Nanobody variants against a ParB-like nuclease domain protein

The binder, a nanobody, covers a surface of a ParB-like nuclease domain protein that is built from helices and neighbouring loops and mixes charged, polar and aromatic side chains. All structures and outcomes here are computed predictions, with no affinity measurements behind them.

Target sequence: MSFPPVLPNAKGAPVLWDPRQLISSFEDGNEHGWHEELQFLWFDDRERTMKLLDEVGNVGRIMEPVTVGHDRRVWDGHHRIAVALALSLPVPVVFAEEQEPSE

Starting nanobody: QVQLQESGGGLVQAGGSLRLSCTTSGFSFRFYAMSWFRQAPGEEREFVGEIIGGGRGTRYADSVKGRFTISRDNAKNTFYLQMNSLKTEDTAVYYCARNPEGGFSSNEEDYDPWGQGTQVTVSS

This is the structural model for those sequences.
């Protein structure tokens, strides 16, 4: 599987989110804005994004949770969000615990 | 074709300062978080700090907080580690690495590719 690992300090069972609500509620991990991030994923990082699209299309759901950090940014799962938007699939989400490295 | 190259290492006395650079090519640099790691002889590779693609967010290991500062120049595809108040325990090979996911991570498996490293030696 080519999915990135979940951050080790995440806790709780994942909660399913509508991907449109997810990107309206949280910023992308690099703070470029979701418009630019999604454009990058589909055009500049196309091979990886298209591979994930095919894999998720075959399974029918997003398996690995997206991680949202305490800073209200997505820490992990940008490709999964992009694919979920394209396929209209719910996204499992976990939130990083308060014990994340502070610095 | 993706390449990272560190520079700026050398010998410096304790209490001194040194600035490392990581010059990159072959990818859309501004969309990636970039990190510094270091490895002393016989030790595991240790996270030093990370800067997000937009340049506004940074995170540092506790051992360097307040002494080291990461910055980036997206126009030059380069990011930097400014090291102040250096200690002998900062002696290590310093590596730059790209985080394709954009979130802060201290897990070296999340990084690809890596630079070849630059030696920093802090003498007492």
């Amino acid at each position: 599987m080519s999915f990135p690992p979940v951050l080790p300090n995440a806790k709780g069972a994942p909660v399913l989110w509508d991907p449109r609500q997810l990107i309206s509620s949280f910023e992308d991990g690099n703070e470029h804005g979701w418009h630019e991030e999604l454009q990058f994923l589909w055009f500049d990082d196309r091979e990886r994004t298209m591979k994930l699209l095919d894999e998720v299309g075959n399974v029918g759901r997003i398996m690995e949770p997206v991680t949202v950090g305490h800073d209200r940014r997505v820490w992990d799962g940008h490709h999964r969000i992009a694919v979920a938007l394209a396929l209209s699939l719910p996204v499992p989400v976990v939130f990083a615990e308060e014990q994340e490295p502070s610095e | 074709q993706v390449q990272l190259q560190e520079s700026g290492g050398g010998l410096v006395q304790a209490g001194g300062s040194l600035r490392l650079s990581c010059t990159t090519s072959g990818f859309s640099f501004r969309f990636y978080a970039m990190s510094w790691f270091r490895q002393a002889p016989g030790e595991e590779r240790e996270f030093v700090g990370e800067i997000i693609g937009g340049g506004r967010g940074t995170r540092y290991a506790d051992s360097v907080k307040g002494r080291f500062t990461i910055s980036r120049d997206n126009a030059k595809n380069t990011f930097y580690l400014q090291m102040n108040s250096l200690k002998t325990e900062d002696t290590a090979v310093y590596y730059c690495a790209r985080n394709p996911e954009g979130g802060f991570s201290s897990n070296e498996e999340d990084y690809d590719p890596w630079g070849q490293g630059t030696q920093v030696t802090v003498s007492s």

Numbering runs sequentially along each chain, not by an antibody scheme. Each variant is made from, and compared with, the best design so far, called the reference.

Under tyrosine in place of Ile52 and arginine in place of Gly53, both in CDR2, predicted binding is worse. Neither this variant nor the starting design can be placed reliably on the target, so contacts offer no explanation.

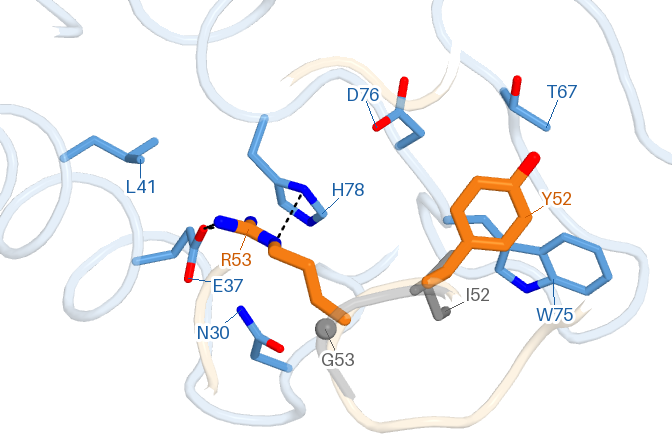
Ile52 to tyrosine and Gly53 to arginine near target Asn30 and Trp75, with the old binder laid onto the new pose (old side chains gray, new orange, target blue). Throughout, dashed lines are the polar contacts of just the one model drawn; the text counts only contacts that most of the models share.

Under threonine in place of Gly103, in CDR3, the interface is expected to become stronger. A defined pose emerges, with Thr103 resting against target Gly29 and hydrogen-bonding to target Arg73 and the backbone of Trp75. Threonine adds a hydroxyl and restricts the backbone, which may anchor the loop. This variant becomes the reference.

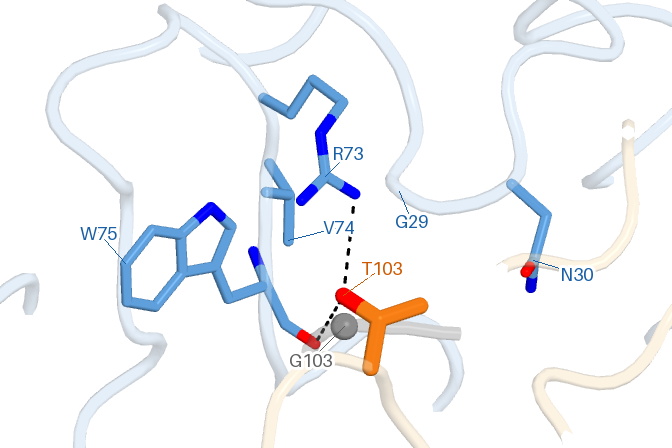
Threonine in place of Gly103, with target Gly29, Arg73 and Trp75.

Introducing tyrosine in place of Gly54, in CDR2, greatly lowers predicted affinity. The glycine shares a backbone hydrogen bond with target Asn30, whereas the variant has no dependable pose. So close an approach may leave no room for a ring.

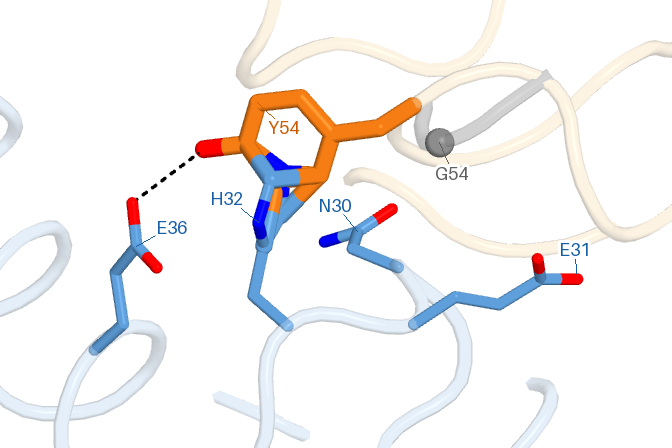
Tyrosine in place of Gly54, with target Asn30, Glu31 and His32.

With arginine in place of Tyr32, in CDR1, the modelled interface is plausibly about as stable as before. Both side chains lie against target Phe40. Arginine adds a salt bridge to target Glu37, and binder Gly55 gains a backbone hydrogen bond with target Asn30, but these bring no clear benefit and the reference stands.

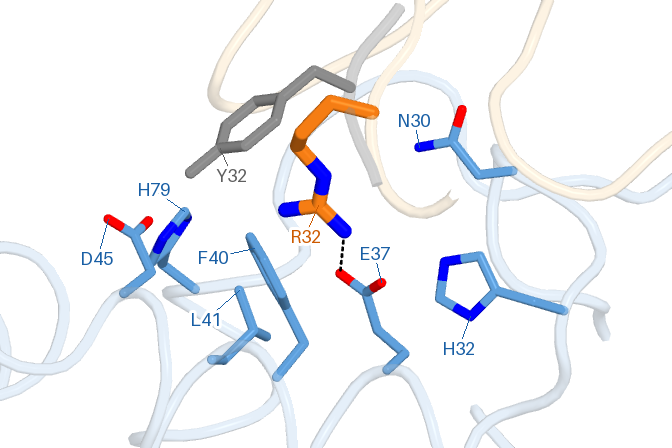
Arginine in place of Tyr32, with target Glu37 and Phe40.

Under lysine in place of Arg98, in CDR3, computed binding is far worse. Arg98 sits near the like charge of target Arg48. Lysine keeps that charge, yet the pose becomes uncertain, which this contact does not explain.

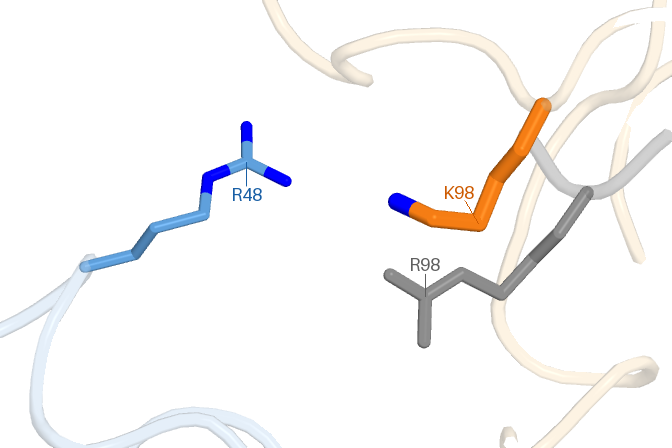
Lysine in place of Arg98, with target Arg48.

Under valine in place of Phe31 and tryptophan in place of Tyr32, the interface is predicted to become much weaker. Phe31 lies against target His32, Glu36 and Phe40, the last shared with Tyr32, and no reliable pose survives. Shrinking one side chain while enlarging its neighbour may spoil this fit.

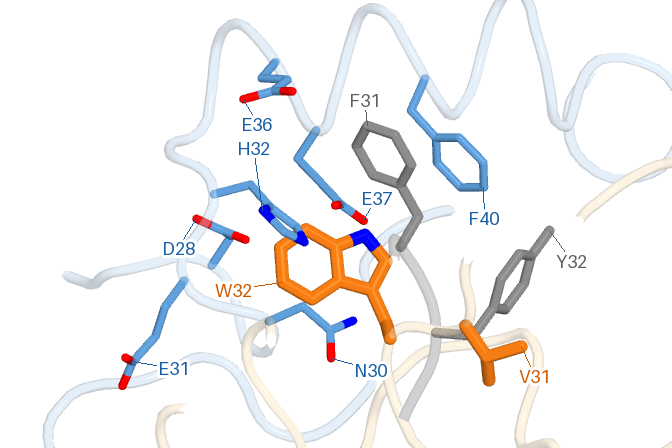
Phe31 to valine and Tyr32 to tryptophan, laid onto the earlier pose near target His32, Glu36 and Phe40.

Introducing valine in place of Phe104, in CDR3, sharply lowers predicted affinity. The phenyl ring meets target Trp75, and without it the binder's placement is uncertain. Valine is probably too short to replace this aromatic contact.

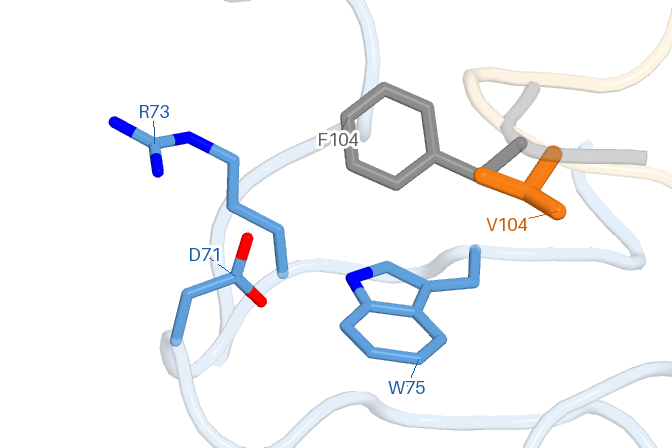
Valine in place of Phe104, with target Arg73 and Trp75.

With arginine in place of Tyr32 and leucine in place of Arg59, the modelled interface is plausibly far more stable. Arg32 again bridges to target Glu37 while keeping the contact with Phe40. In CDR2, Arg59 only grazes target Glu103, and leucine has no persistent partner. Since Arg32 alone changes little, Leu59 appears to make the difference, by itself or together with Arg32, although the contacts do not show how. Both mutations enter the reference.

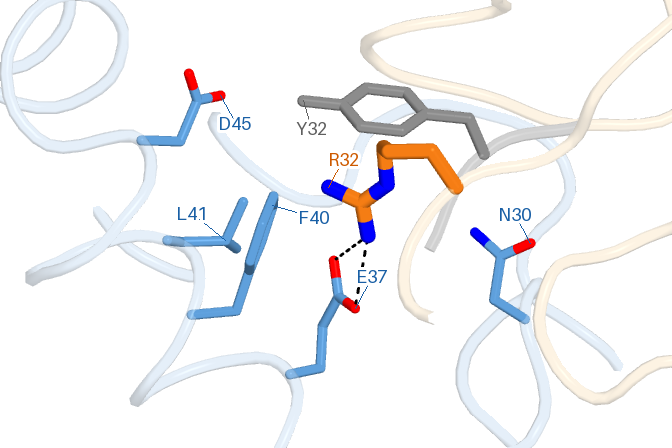
Arginine in place of Tyr32, with target Glu37, Phe40 and Leu41.

Under leucine in place of Phe31 and aspartate in place of Thr103, predicted binding is far worse, with no trustworthy pose. Leucine removes the ring that meets target His32 and Phe40, while aspartate puts a charge where threonine bonds to the target backbone. Either could be responsible.

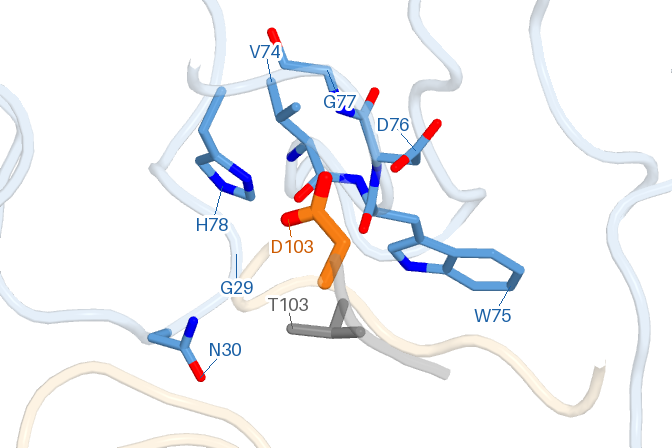
Aspartate in place of Thr103, laid onto the earlier pose near target Trp75 and Asp76.

Under tryptophan in place of Ser28 and threonine in place of Ala33, both in CDR1, the interface is expected to weaken greatly. Ser28 touches target Phe40 and hydrogen-bonds to Asp44, while the backbone of binder Ala33 bonds to target Asn30. The variant lacks a settled pose, perhaps through crowding at either site.

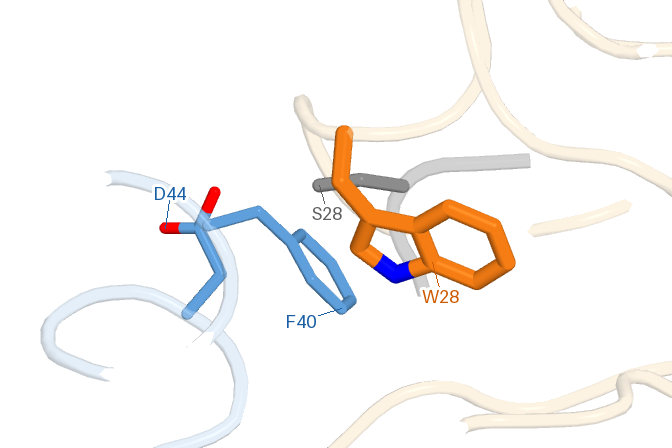
Tryptophan in place of Ser28, with target Phe40 and Asp44.

Introducing leucine in place of Arg98 greatly lowers computed affinity. The like-charge pairing with target Arg48 disappears, but leucine finds no lasting contact. Ser28 loses its bond to target Asp44, binder Arg30 loses its salt bridge to target Glu36, and binder Asp62 approaches the like charge of target Glu100. Taken with the lysine result, this suggests that arginine supports the shape of the binding loops.

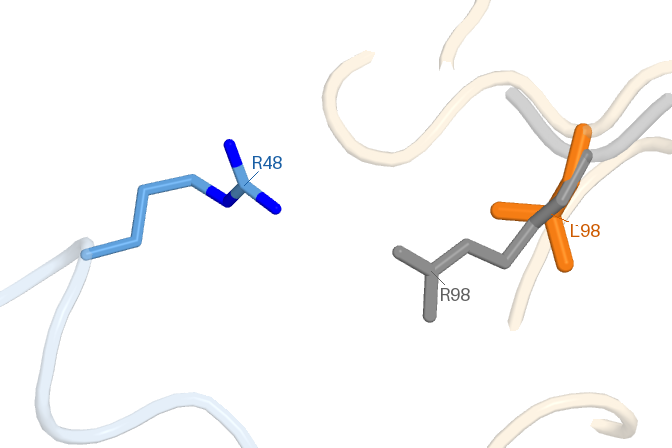
Leucine in place of Arg98, with target Arg48.

With isoleucine in place of Ser28 and leucine in place of Ala33, the modelled interface is plausibly much less stable. The hydroxyl facing target Asp44 is gone, and the pose is unresolved. Added bulk again seems unwelcome, though the two positions cannot be separated.

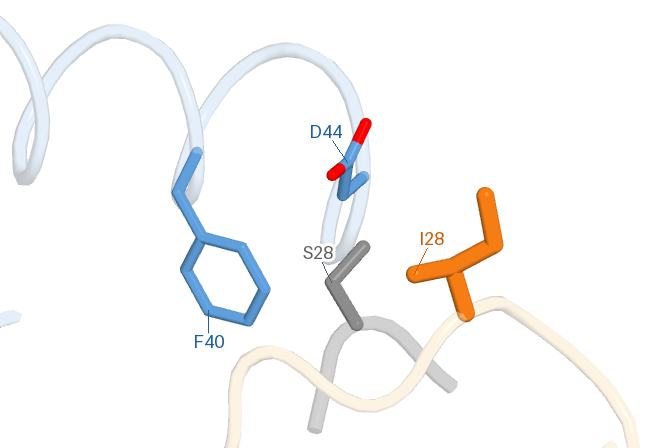
Isoleucine in place of Ser28, laid onto the earlier pose near target Phe40 and Asp44.

Under glycine in place of Ile52 and leucine in place of Glu101, predicted binding is far worse. Ile52 lies against target Asn30, Glu31 and Arg73, while Glu101, in CDR3, forms a salt bridge with target Arg48 and touches His79. Losing the packing, the charge or both may explain why no reliable pose remains.

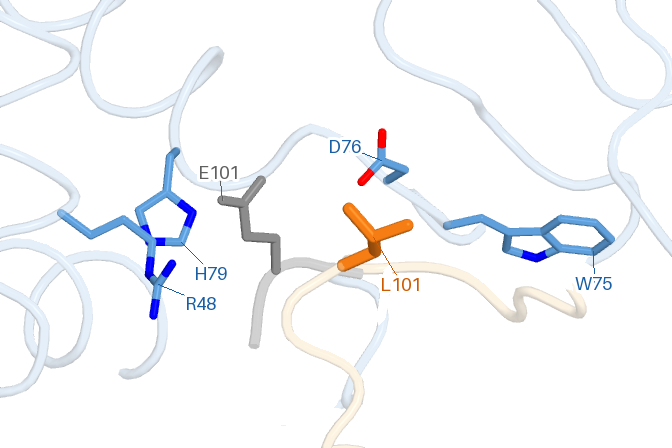
Leucine in place of Glu101, laid onto the earlier pose near target Arg48 and His79.

Under proline in place of Gly53 and arginine in place of Pro100, the interface is predicted to become much weaker, and its geometry is uncertain. Proline may distort the backbone through which Gly53 bonds to target Asn30, while arginine brings a like charge to where Pro100 rests on target Arg48.

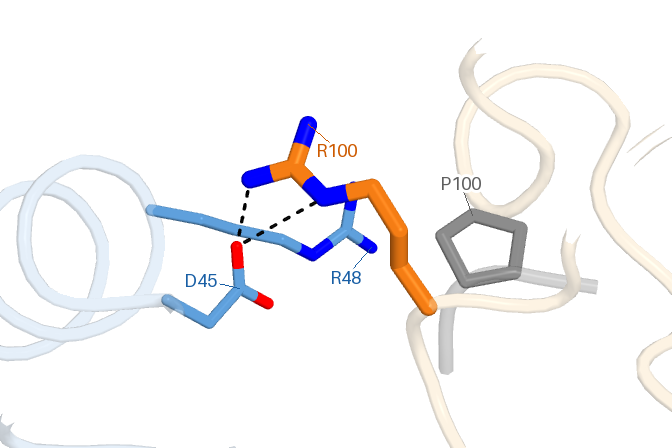
Arginine in place of Pro100, with target Asp45 and Arg48.

Introducing tyrosine in place of Arg32 and aspartate in place of Glu101 sharply lowers expected affinity. Tyrosine still meets target Phe40 but cannot form the salt bridge to Glu37. Aspartate keeps the bridge to target Arg48 but loses target His78 and His79. The pose shifts, and Ser28 leaves target Phe40 and Asp44. The acid's shorter reach may matter, but it is not tested alone.

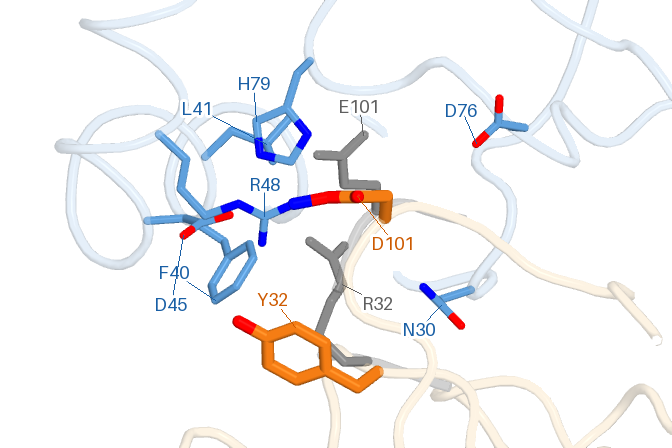
Arg32 to tyrosine and Glu101 to aspartate, with target Phe40, Arg48 and His79.

With arginine in place of Gly57, in CDR2, the modelled interface is plausibly more stable. Glycine has no consistent partner, whereas arginine forms salt bridges with target Glu31 and Asp71. These apparently outweigh its nearness to target Arg73 and the loss of binder Phe104's contact with that residue. The variant becomes the reference.

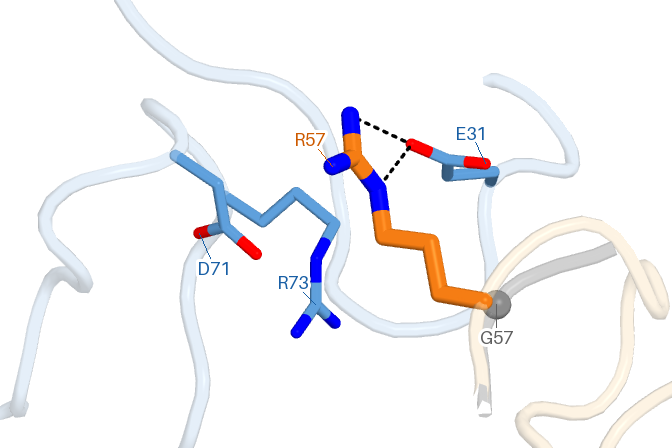
Arginine in place of Gly57, with target Glu31, Asp71 and Arg73.

Under tyrosine in place of Gly53, computed binding is far worse. The glycine backbone bonds to target Asn30, and the variant cannot be placed with confidence. As at position 54, the loop probably needs glycine's small size or flexibility.

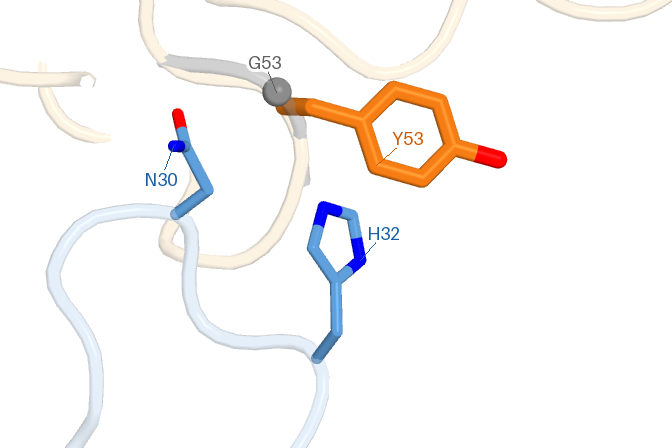
Tyrosine in place of Gly53, laid onto the earlier pose near target Asn30 and His32.

Under asparagine in place of Arg32, the interface is expected to become weaker. Probably because it is short and neutral, asparagine gives up target Glu37 and Phe40 and only brushes Asn30. Binder Ala33 also loses its bond to target Asn30, and new contacts between binder Arg30 and target His32 do not appear to compensate.

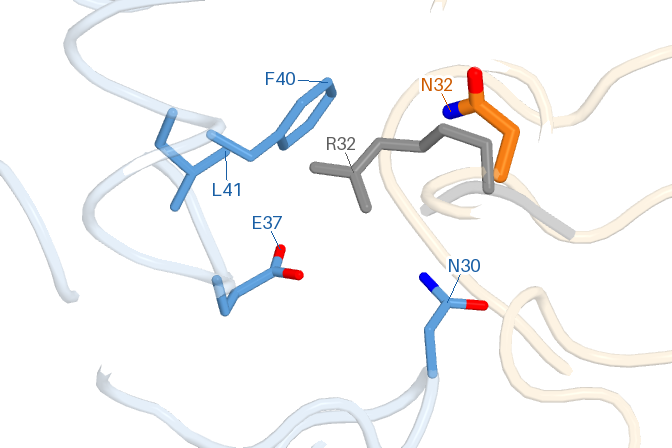
Asparagine in place of Arg32, with target Asn30, Glu37 and Phe40.

Introducing glycine in place of Thr103 greatly lowers predicted affinity. The backbone pairing with target Trp75 persists, but threonine's other contacts vanish, as does the salt bridge from Glu101 to target Arg48. Although Glu101 gains a bond to target His79 and Phe104 regains target Arg73, the threonine side chain seems important for seating CDR3.

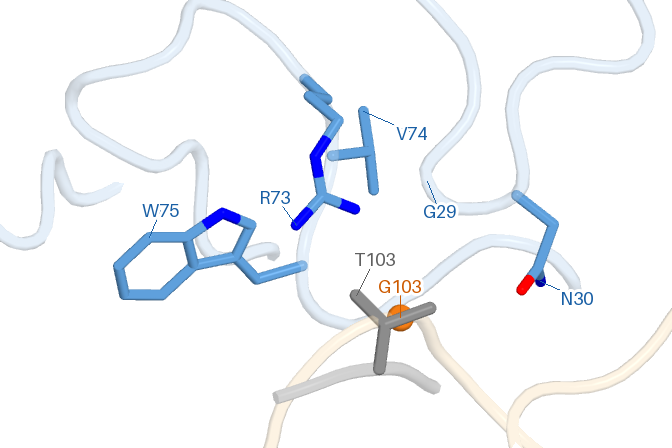
Glycine in place of Thr103, with target Gly29, Arg73 and Trp75.

The best design overall carries Arg32, Arg57, Leu59 and Thr103. It has a confidently modelled interface and is predicted to bind far better than the starting nanobody.

Final sequence: QVQLQESGGGLVQAGGSLRLSCTTSGFSFRFRAMSWFRQAPGEEREFVGEIIGGGRRTLYADSVKGRFTISRDNAKNTFYLQMNSLKTEDTAVYYCARNPEGTFSSNEEDYDPWGQGTQVTVSS

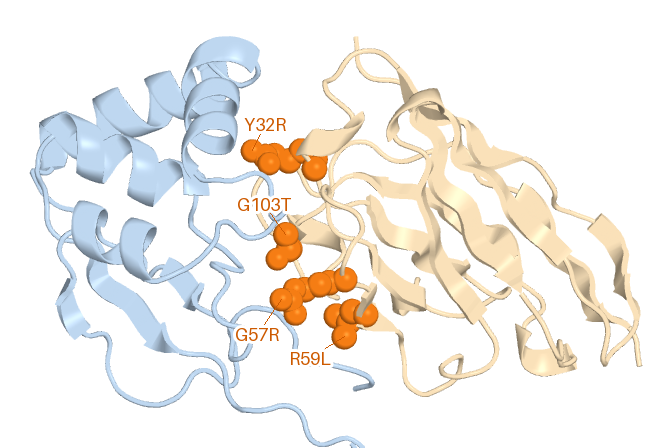
The final complex, with the target pale blue, the binder pale orange and side chains that differ from the start as orange spheres.

The predictions favor a binder that engages this target with all three loops. In CDR3, they favor threonine at 103 for hydrogen bonds to target Arg73 and the Trp75 backbone, and an aromatic ring at 104 against target Trp75. Long, positive side chains suit the acidic sites, with Arg57 reaching target Glu31 and Asp71, and Arg32 reaching target Glu37 across Phe40. Arg32 improves on tyrosine only when introduced with Leu59, whose role, like that of the favored Arg98, is not explained by direct contacts. Paired mutations give less certain support for keeping binder positions 28 and 33 small, Phe31 and Ile52 for packing, and Pro100 and Glu101 against target Arg48.

The changes to avoid are added bulk at binder Gly53 and Gly54, whose backbones meet target Asn30, smaller side chains at 32, 103 or 104, and replacing Arg98 merely because a like charge lies nearby.